The target is a LysR substrate-binding domain-containing protein from unclassified Acidobacteriota, and the sequence used may be a single domain of it. Its binding site comprises the N-terminal strand and nearby strand, loop and helix residues.

Target sequence: MAIEFVATGSPREVARAIEEYAHGQGHVSAIVVPWESSATMLSMAVTSVKSDGWAIEHTNLGTITLSDLGDASTAVAVTAHDPDHAEKPKLTGLFDRFAEQLQRRFKA

The binder is a 124-residue nanobody (VHH) with the starting sequence: EVQLLESGGGEVQPGGSLRLSCAASGFKFKHYIMSWYRQAPGKQREWVSTIIVTGSTQYAESVKGRFTISRDNAKNTLYLQMSSLRAEDTAVYYCARSETGSVDAPSEESQGVWGQGTLVTVKP

Predicted complex (target, then binder):
């Protein structure tokens, strides 16, 4: 899955809000990757997280790219790491739902 | 009122070029993914090209290398530069604003605002 929408705020403000939102959901982690980021673009890695004693494999689900548009606006691009990977359909669904939730929560 | 208005269509010989424009109003143009579609007589409307907010572009296989989508956010205008035109490119061309944010070959249903269209005719 690949989507793009615009959120209010700077890339760092939007990244912080996304990190907090992912933490509150409990199924994924979204964390800025400093070595893949710059002053005008932040890269975030989205990974699955263990939610109980039955682990979902801890796996890179995809990337969020946050690009500064000016005017206190950020372009949010959400891209799945392996959208066609047939062996892990539960992880594809998890990422797709998270991407839809992000758009509903943060689209300006 | 959100509106899209295409222009620049006309008749052209095979191998010729045209530049289509789509003037946008009533919304923050630079915040939206924009696309071109086309519909030949008797056929379903088909996706042609998409440009996302940050400027990356995608094209239908049938037009790659011949068509270039671009946008001018200062003028709220979407463009389609068409080159090496063929008889099969004859169609009404539409611009559309995405409602879902999907960036790959988006479905017609994911578009919420459409222009009225501009006719491109490639003469034999």
């Amino acid at each position: 899955m690949a989507i793009e929408f615009v959120a209010t705020g700077s890339p760092r403000e939007v990244a912080r809000a996304i990190e907090e939102y992912a933490h509150g959901q409990g199924h994924v982690s979204a964390i800025v990757v400093p070595w893949e980021s710059s002053a005008t673009m932040l890269s975030m890695a989205v990974t699955s997280v263990k939610s109980d004693g039955w682990a979902i494999e801890h796996t890179n689900l995809g990337t969020i790219t946050l690009s500064d548009l000016g005017d206190a606006s950020t372009a949010v691009a959400v891209t799945a790491h392996d959208p066609d990977h047939a062996e892990k359909p539960k992880l594809t669904g998890l990422f797709d739902r998270f991407a839809e939730q992000l758009q509903r929560r943060f689209k300006a | 009122e959100v509106q899209l208005l295409e222009s620049g269509g006309g008749e052209v010989q095979p191998g010729g070029s045209l530049r289509l424009s789509c003037a946008a109003s009533g919304f923050k143009f630079k915040h939206y993914i924009m696309s071109w579609y086309r519909q030949a007589p008797g056929k379903q409307r088909e996706w042609v090209s998409t440009i996302i907010v940050t400027g990356s572009t995608q094209y239908a296989e049938s037009v790659k290398g011949r068509f270039t989508i671009s946008r001018d956010n200062a003028k709220n205008t979407l463009y389609l530069q068409m080159s090496s035109l063929r008889a099969e490119d004859t169609a009404v061309y539409y611009c559309a604003r995405s409602e879902t944010g999907s960036v790959d070959a988006p479905s017609e249903e994911s578009q919420g605002v459409w222009g009225q269209g501009t006719l491109v005719t490639v003469k034999p």

Numbering is sequential along each chain and follows no antibody scheme. All structures and binding changes described here are computational predictions, not experimental observations.

In the starting design, Lys30 of CDR1 forms a salt bridge with target Asp71, while His31 rests on target Val6 and Ile33 on target Glu4. CDR2 residues Ile52, Val53 and Thr54 gather around the same glutamate. In CDR3, Gly101 and Val103 pair backbone to backbone with target Glu4 and Ala2, and the backbones of Glu99 and Thr100 hydrogen-bond to target Lys107 and Gln103. Each mutant is made from, and ranked against, the best design so far, termed the baseline.

With isoleucine in place of Val53 and valine in place of Thr54, the binder's affinity is estimated to be higher than that of the starting design. Ile53 keeps valine's contacts with target Glu4, Val6 and Leu69 and, being a carbon larger, also reaches Phe5. Val54 gives up the threonine hydroxyl's hydrogen bond to Glu4, although both positions keep their backbone bonds to it. Fuller nonpolar packing may outweigh the lost bond, but neither replacement can be credited alone. Both are carried forward.

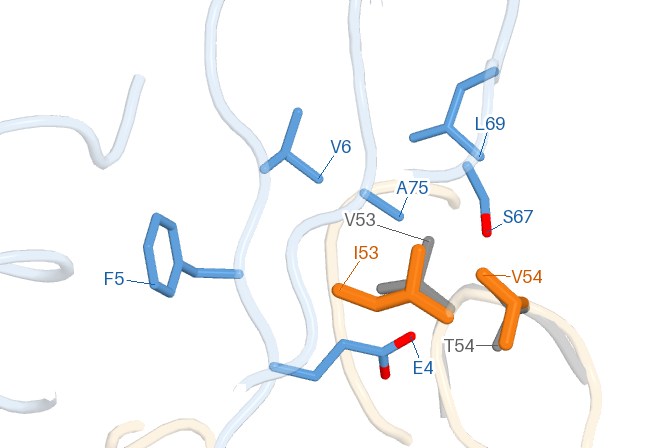
Isoleucine in place of Val53 and valine in place of Thr54, with old side chains gray, new ones orange, and target residues including Glu4, Phe5, Val6 and Leu69 blue. The close-ups each come from a single predicted structure, whose polar contacts are dashed; the description keeps to bonds found in a majority of the models.

Leucine in place of His31 is predicted to leave the binder's hold on the target far looser than the baseline's. The CDR1 histidine lies against target Val6, whereas the mutant cannot be placed reliably on the target. Leucine would ordinarily suit a valine neighbour, so hydrophobicity alone appears insufficient here.

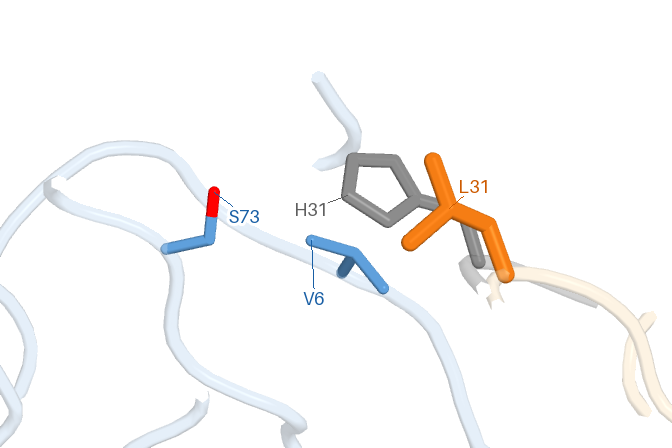
Leucine in place of binder His31, beside target Val6 and Ser73.

For predicted binding, histidine in place of Val54 together with leucine in place of Thr100 is strongly detrimental. In the baseline, these binder residues bond through their backbones to target Glu4 and Gln103, respectively. Both replacements exchange a small β-branched side chain for a larger one, which could disturb those bonds, but no dependable complex is available to show this.

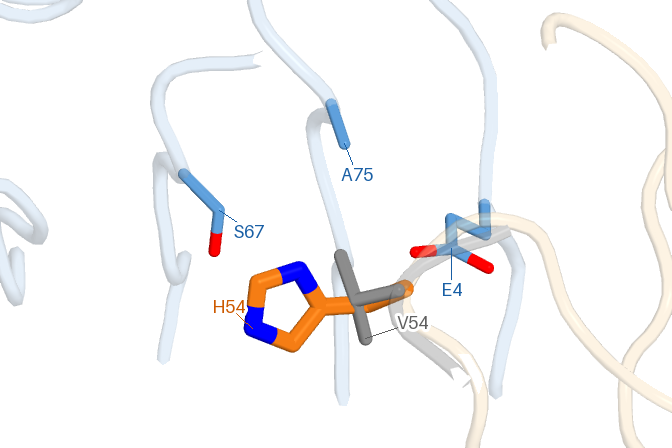
Histidine in place of binder Val54, near target Glu4, Ser67 and Ala75.

The mutant with leucine in place of Ile53 and valine in place of Asp104 has an estimated affinity far below the baseline's. Binder Ile53 fits against target Glu4, Phe5, Val6 and Leu69, while Asp104 in CDR3 only grazes target Met1 and Ala2. The mutant's binding mode is uncertain, and either the shifted branch point or the lost charge could be responsible.

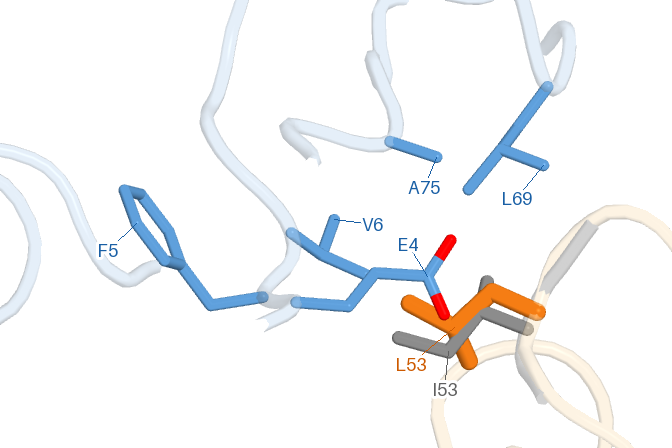
Leucine in place of binder Ile53, among target Glu4, Phe5, Val6 and Leu69.

Phenylalanine in place of His31, combined with methionine in place of Gly101, leaves the modelled hold much looser than the baseline's. The original residues supply the packing on target Val6 and the backbone pairing with target Glu4. A long side chain might crowd that pairing, and phenylalanine lacks histidine's polar nitrogens, but the mutant yields no trustworthy structure and the effects cannot be separated.

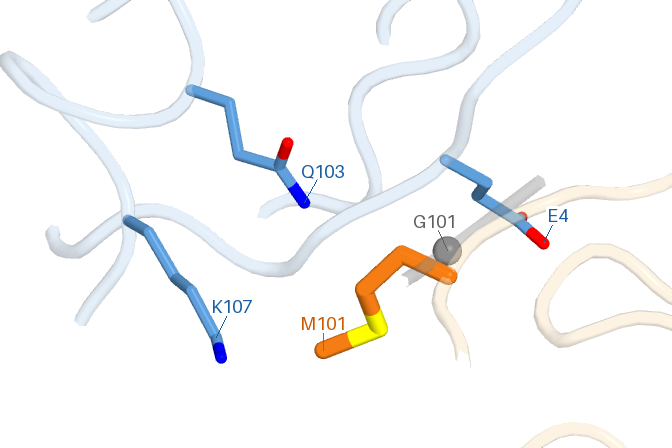
Methionine in place of binder Gly101, with target Glu4, Gln103 and Lys107.

For computed binding, asparagine in place of Ile52 is detrimental relative to the baseline. The new CDR2 side chain still lies against target Glu4 and adds a hydrogen bond to it. However, binder Val54 loses its backbone bond to Glu4, and binder Val103 loses its packing against target Ile3. The added polar contact seems not to repay the accompanying rearrangement.

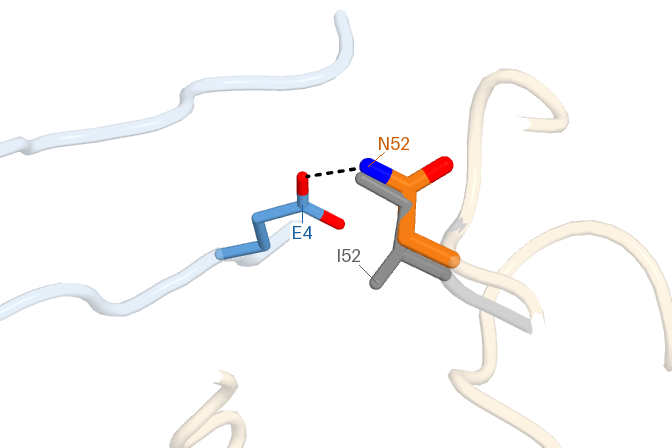
Asparagine in place of binder Ile52, next to target Glu4.

With methionine in place of Ile52, affinity is estimated to be close to that of the baseline. Methionine only brushes target Glu4, where isoleucine sits firmly, while binder Asp104 settles against target Met1. These changes may offset each other, or close packing at position 52 may matter little. Ile52 is retained.

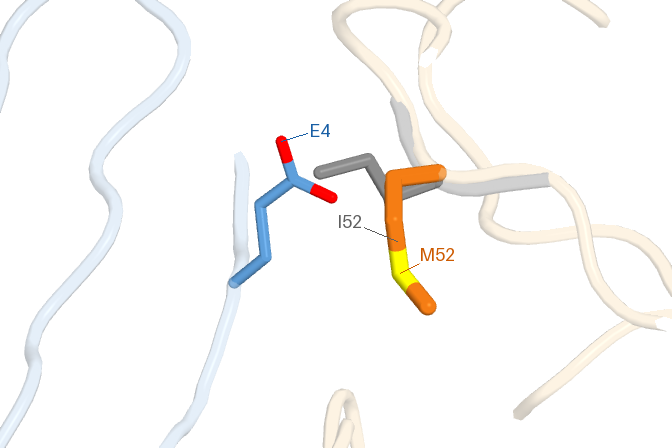
Methionine in place of binder Ile52, next to target Glu4.

Aspartate in place of His31 is expected to leave the hold far looser than the baseline's, and no reliable arrangement of the complex emerges. The replacement removes the ring that covers target Val6. A short, charged carboxylate is costly to shield from water and is plausibly a poor partner for that nonpolar side chain.

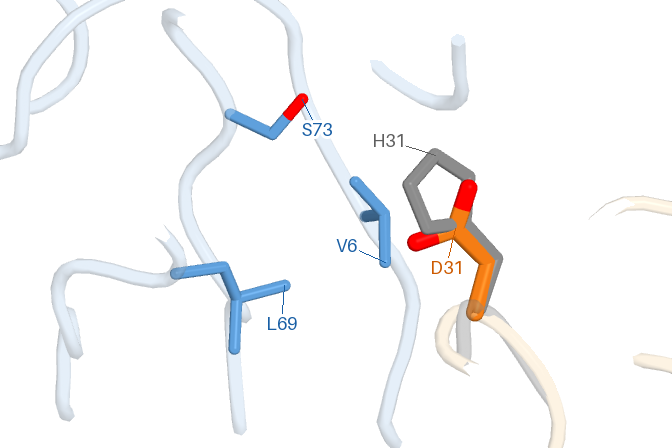
Aspartate in place of binder His31, laid onto the earlier design's pose, with target Val6, Leu69 and Ser73.

Asparagine in place of Val54 is highly detrimental to predicted binding. The baseline valine bonds to target Glu4 through its backbone, which asparagine could also do in principle, yet the mutant has no well-defined position on the target. The contacts do not explain the loss, although a β-branched residue such as valine or threonine may help shape this part of CDR2.

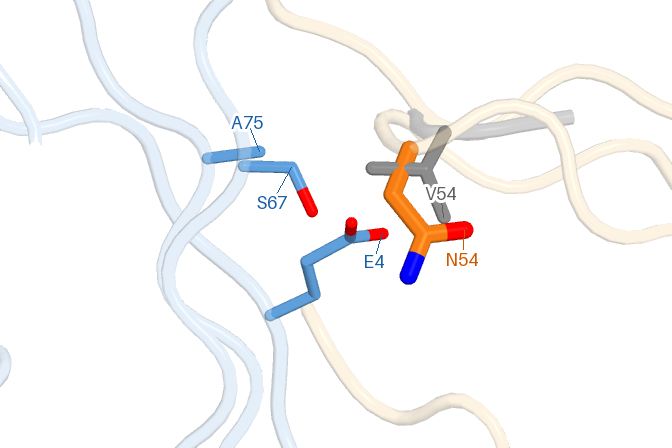
Asparagine in place of binder Val54, near target Glu4, Ser67 and Ala75.

The mutant carrying asparagine in place of Ile52 and tyrosine in place of Ile53 is estimated to have much lower affinity than the baseline. Both isoleucines lie against target Glu4, and the contacts of their replacements cannot be assigned. Asn52 alone is less damaging, which suggests that tyrosine adds a penalty, perhaps by overfilling the space beside target Phe5, Val6 and Leu69.

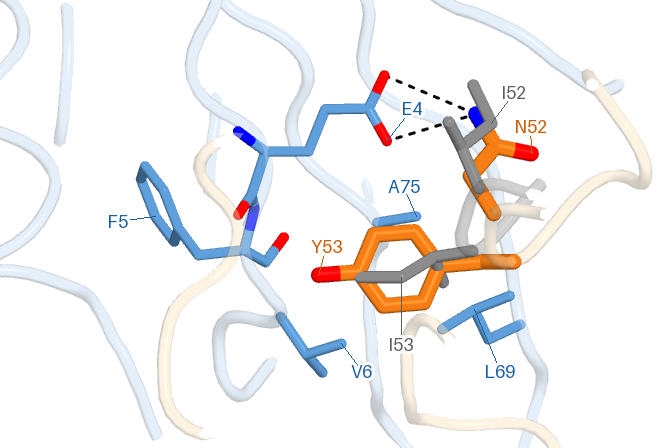
Tyrosine in place of binder Ile53 and asparagine in place of Ile52, with target Glu4, Phe5, Val6 and Leu69.

Proline in place of Gly101 leaves the computed hold much looser than the baseline's, with no credible bound structure. Glycine pairs with the backbone of target Glu4. Proline has no amide hydrogen and restricts backbone angles, and either property could prevent CDR3 from aligning with the target strand.

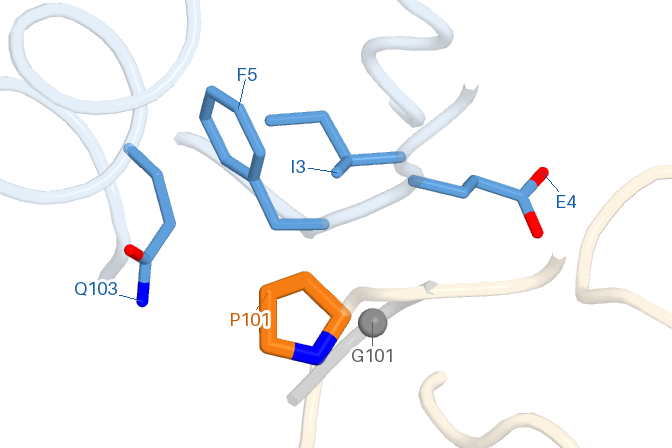
Proline in place of binder Gly101, with target Ile3, Glu4, Phe5 and Gln103.

For modelled binding, methionine in place of Ile53 with tyrosine in place of Gly101 is severely detrimental. The pair alters both the baseline's packing around target Phe5 and Leu69 and the residue that pairs with the backbone of target Glu4. The new geometry is unresolved. The result fits a need for glycine at position 101, but the flexible methionine may also contribute.

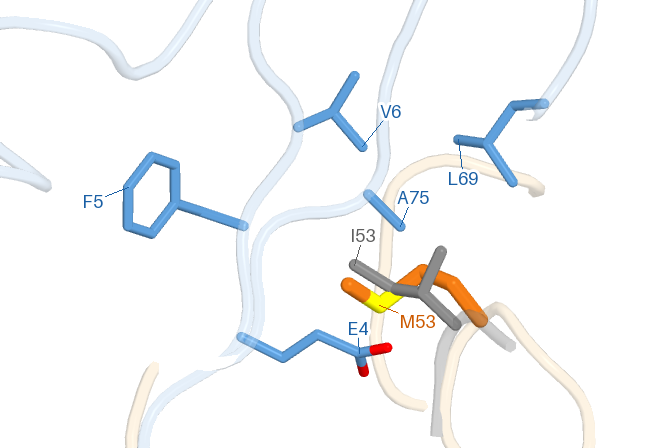
Methionine in place of binder Ile53, laid onto the earlier design's pose, with target Glu4, Phe5, Val6 and Leu69.

With arginine in place of Ser102, the estimated affinity is higher than the baseline's. Serine makes only glancing contact with target Ala2 and Ile3, whereas arginine lies against Met1 and Ile3. Binder Asp104 also gains packing on Met1, although binder Val103 loses its own on Ile3. No salt bridge appears, so the benefit probably comes from arginine's long aliphatic stem covering nonpolar side chains. This mutant becomes the baseline.

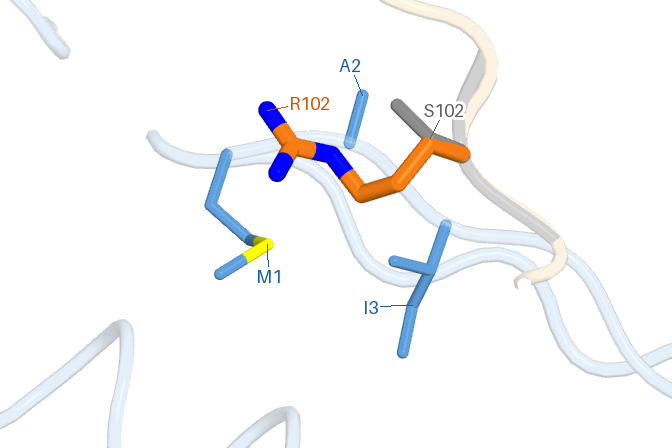
Arginine in place of binder Ser102, alongside target Met1, Ala2 and Ile3.

Tryptophan in place of Arg102 is predicted to leave the hold far looser than that of the new baseline. The indole keeps the contacts with target Met1 and Ile3 and adds others with target Ala2 and Glu100. The contacts therefore do not account for the loss, though a rigid ring may adapt less well here than a flexible, charged chain.

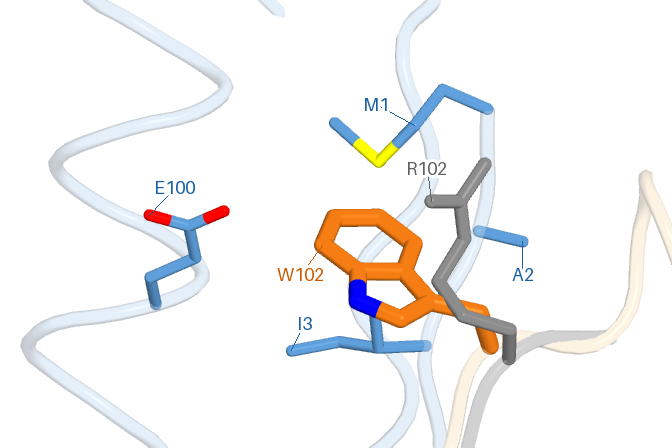
Tryptophan in place of binder Arg102, with target Met1, Ala2, Ile3 and Glu100.

Leucine in place of His31, now made in the Arg102 baseline, is strongly detrimental to predicted binding. This time the complex can be modelled, and leucine rests on target Val6 as histidine does. Touching Val6 is evidently not enough, and the imidazole's flat shape or polarity may supply something that these contacts do not reveal.

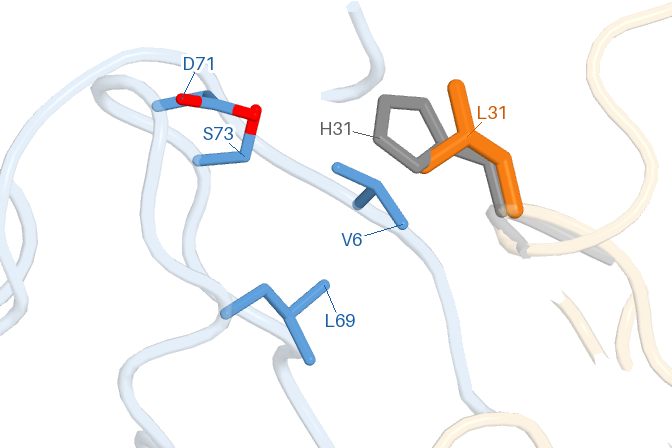
Leucine in place of binder His31, with target Val6, Leu69, Asp71 and Ser73.

The affinity of the mutant with histidine in place of Ile52 is estimated to be near that of the baseline. Histidine preserves the packing on target Glu4 and adds a hydrogen bond to it. Binder Ile33 regains contact with Glu4, while binder Val54 loses its backbone bond, in what appears to be an even exchange. Asn52 costs the same bond, so that loss alone is unlikely to explain its poorer result. Ile52 stays.

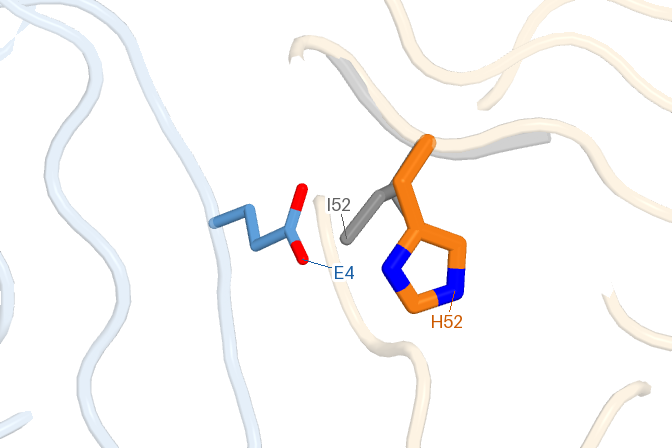
Histidine in place of binder Ile52, next to target Glu4.

Tyrosine in place of His31 and phenylalanine in place of Ile53 together leave the expected hold far looser than the baseline's. Both original residues touch target Val6, so two larger rings may crowd the same patch. This remains an inference, since the mutant's placement is unreliable and neither replacement is tested alone.

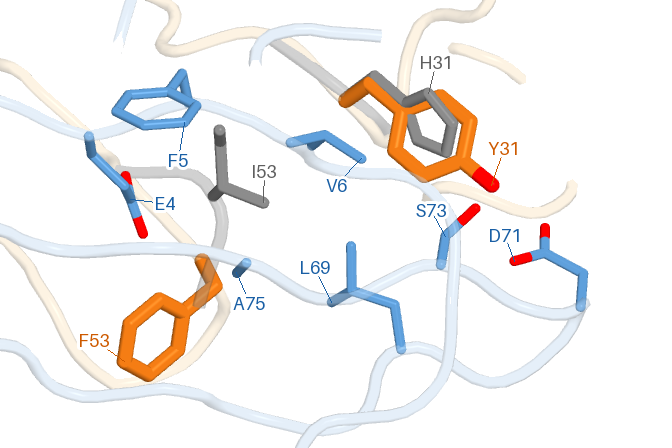
Tyrosine in place of binder His31 and phenylalanine in place of Ile53, laid onto the earlier design's pose, with target Glu4, Phe5, Val6, Leu69 and Asp71.

For computed binding, threonine in place of Arg102 is detrimental relative to the baseline. Like the original serine, threonine only skims target Ala2 and Ile3, and arginine's contact with target Met1 disappears. Binder Val103 recovers its packing on Ile3, but this apparently does not compensate for the shorter reach.

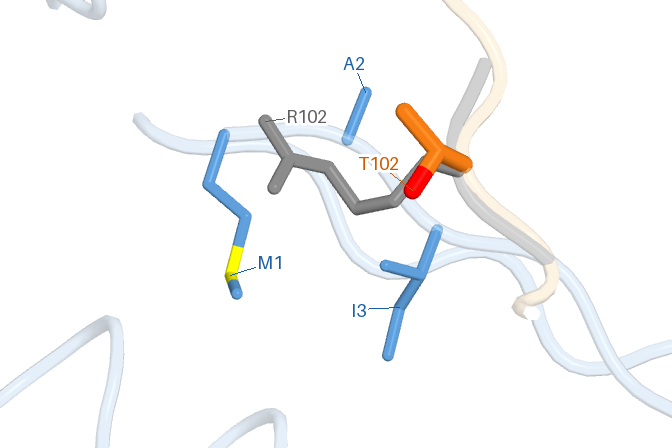
Threonine in place of binder Arg102, alongside target Met1, Ala2 and Ile3.

With isoleucine in place of Val103, affinity is estimated to be higher than that of the baseline. The backbone pairing with target Ala2 persists, and side-chain packing extends from Ala2 alone to Ile3 and Glu4 as well. The extra carbon seems to cover more of the strand while preserving the β-branching that suits an extended backbone. The replacement is carried forward.

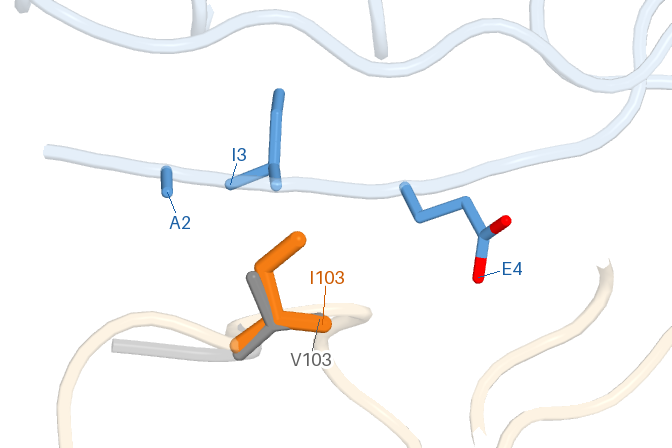
Isoleucine in place of binder Val103, against target Ala2, Ile3 and Glu4.

The best design of the series combines Ile53, Val54, Arg102 and Ile103. Its predicted binding is far stronger than that of the starting design, and its interface is modelled with confidence.

Final sequence: EVQLLESGGGEVQPGGSLRLSCAASGFKFKHYIMSWYRQAPGKQREWVSTIIIVGSTQYAESVKGRFTISRDNAKNTLYLQMSSLRAEDTAVYYCARSETGRIDAPSEESQGVWGQGTLVTVKP

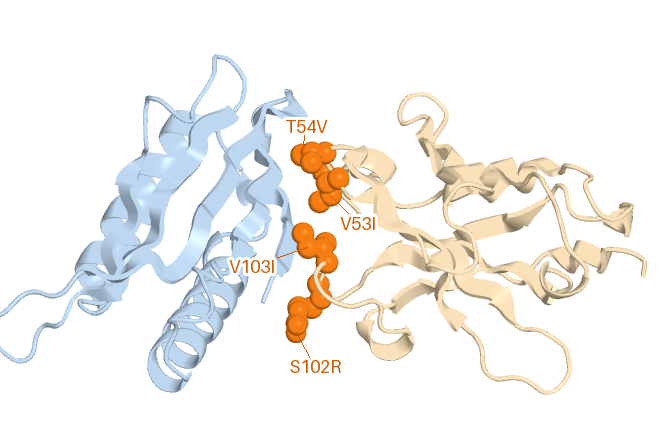
The whole final complex, with the target pale blue, the binder pale orange, and side chains that differ from the start as orange spheres.

The predictions favor a binder that follows the target's N-terminal strand with backbone hydrogen bonds and covers it with closely fitting side chains. In CDR3, this means glycine at 101 paired with target Glu4, a long, flexible arginine at 102 across target Met1 and Ile3, and isoleucine at 103 paired with target Ala2. On either side, binder Thr100 bonds to target Gln103, and binder Asp104 to the backbone of Ala2. In CDR2, the favored combination is isoleucine at 53, against target Phe5, Val6 and Leu69, with a compact valine at 54, both bonding through their backbones to Glu4. Position 52 is more tolerant, accepting isoleucine, methionine or histidine. In CDR1, histidine is preferred at 31 over target Val6, and Lys30, which is never varied, retains its salt bridge with target Asp71.

The predictions disfavor leucine or aspartate at binder position 31, asparagine at 52 or 54, proline at 101, and either tryptophan or a short hydroxyl side chain at 102. Larger aromatic residues at 31, 53 or 54, leucine or methionine at 53, and bulky residues at 101 also warrant caution, although that evidence comes only from double mutants. Added contacts alone do not ensure better predicted binding, and the favored designs extend aliphatic packing while leaving the backbone hydrogen bonds intact.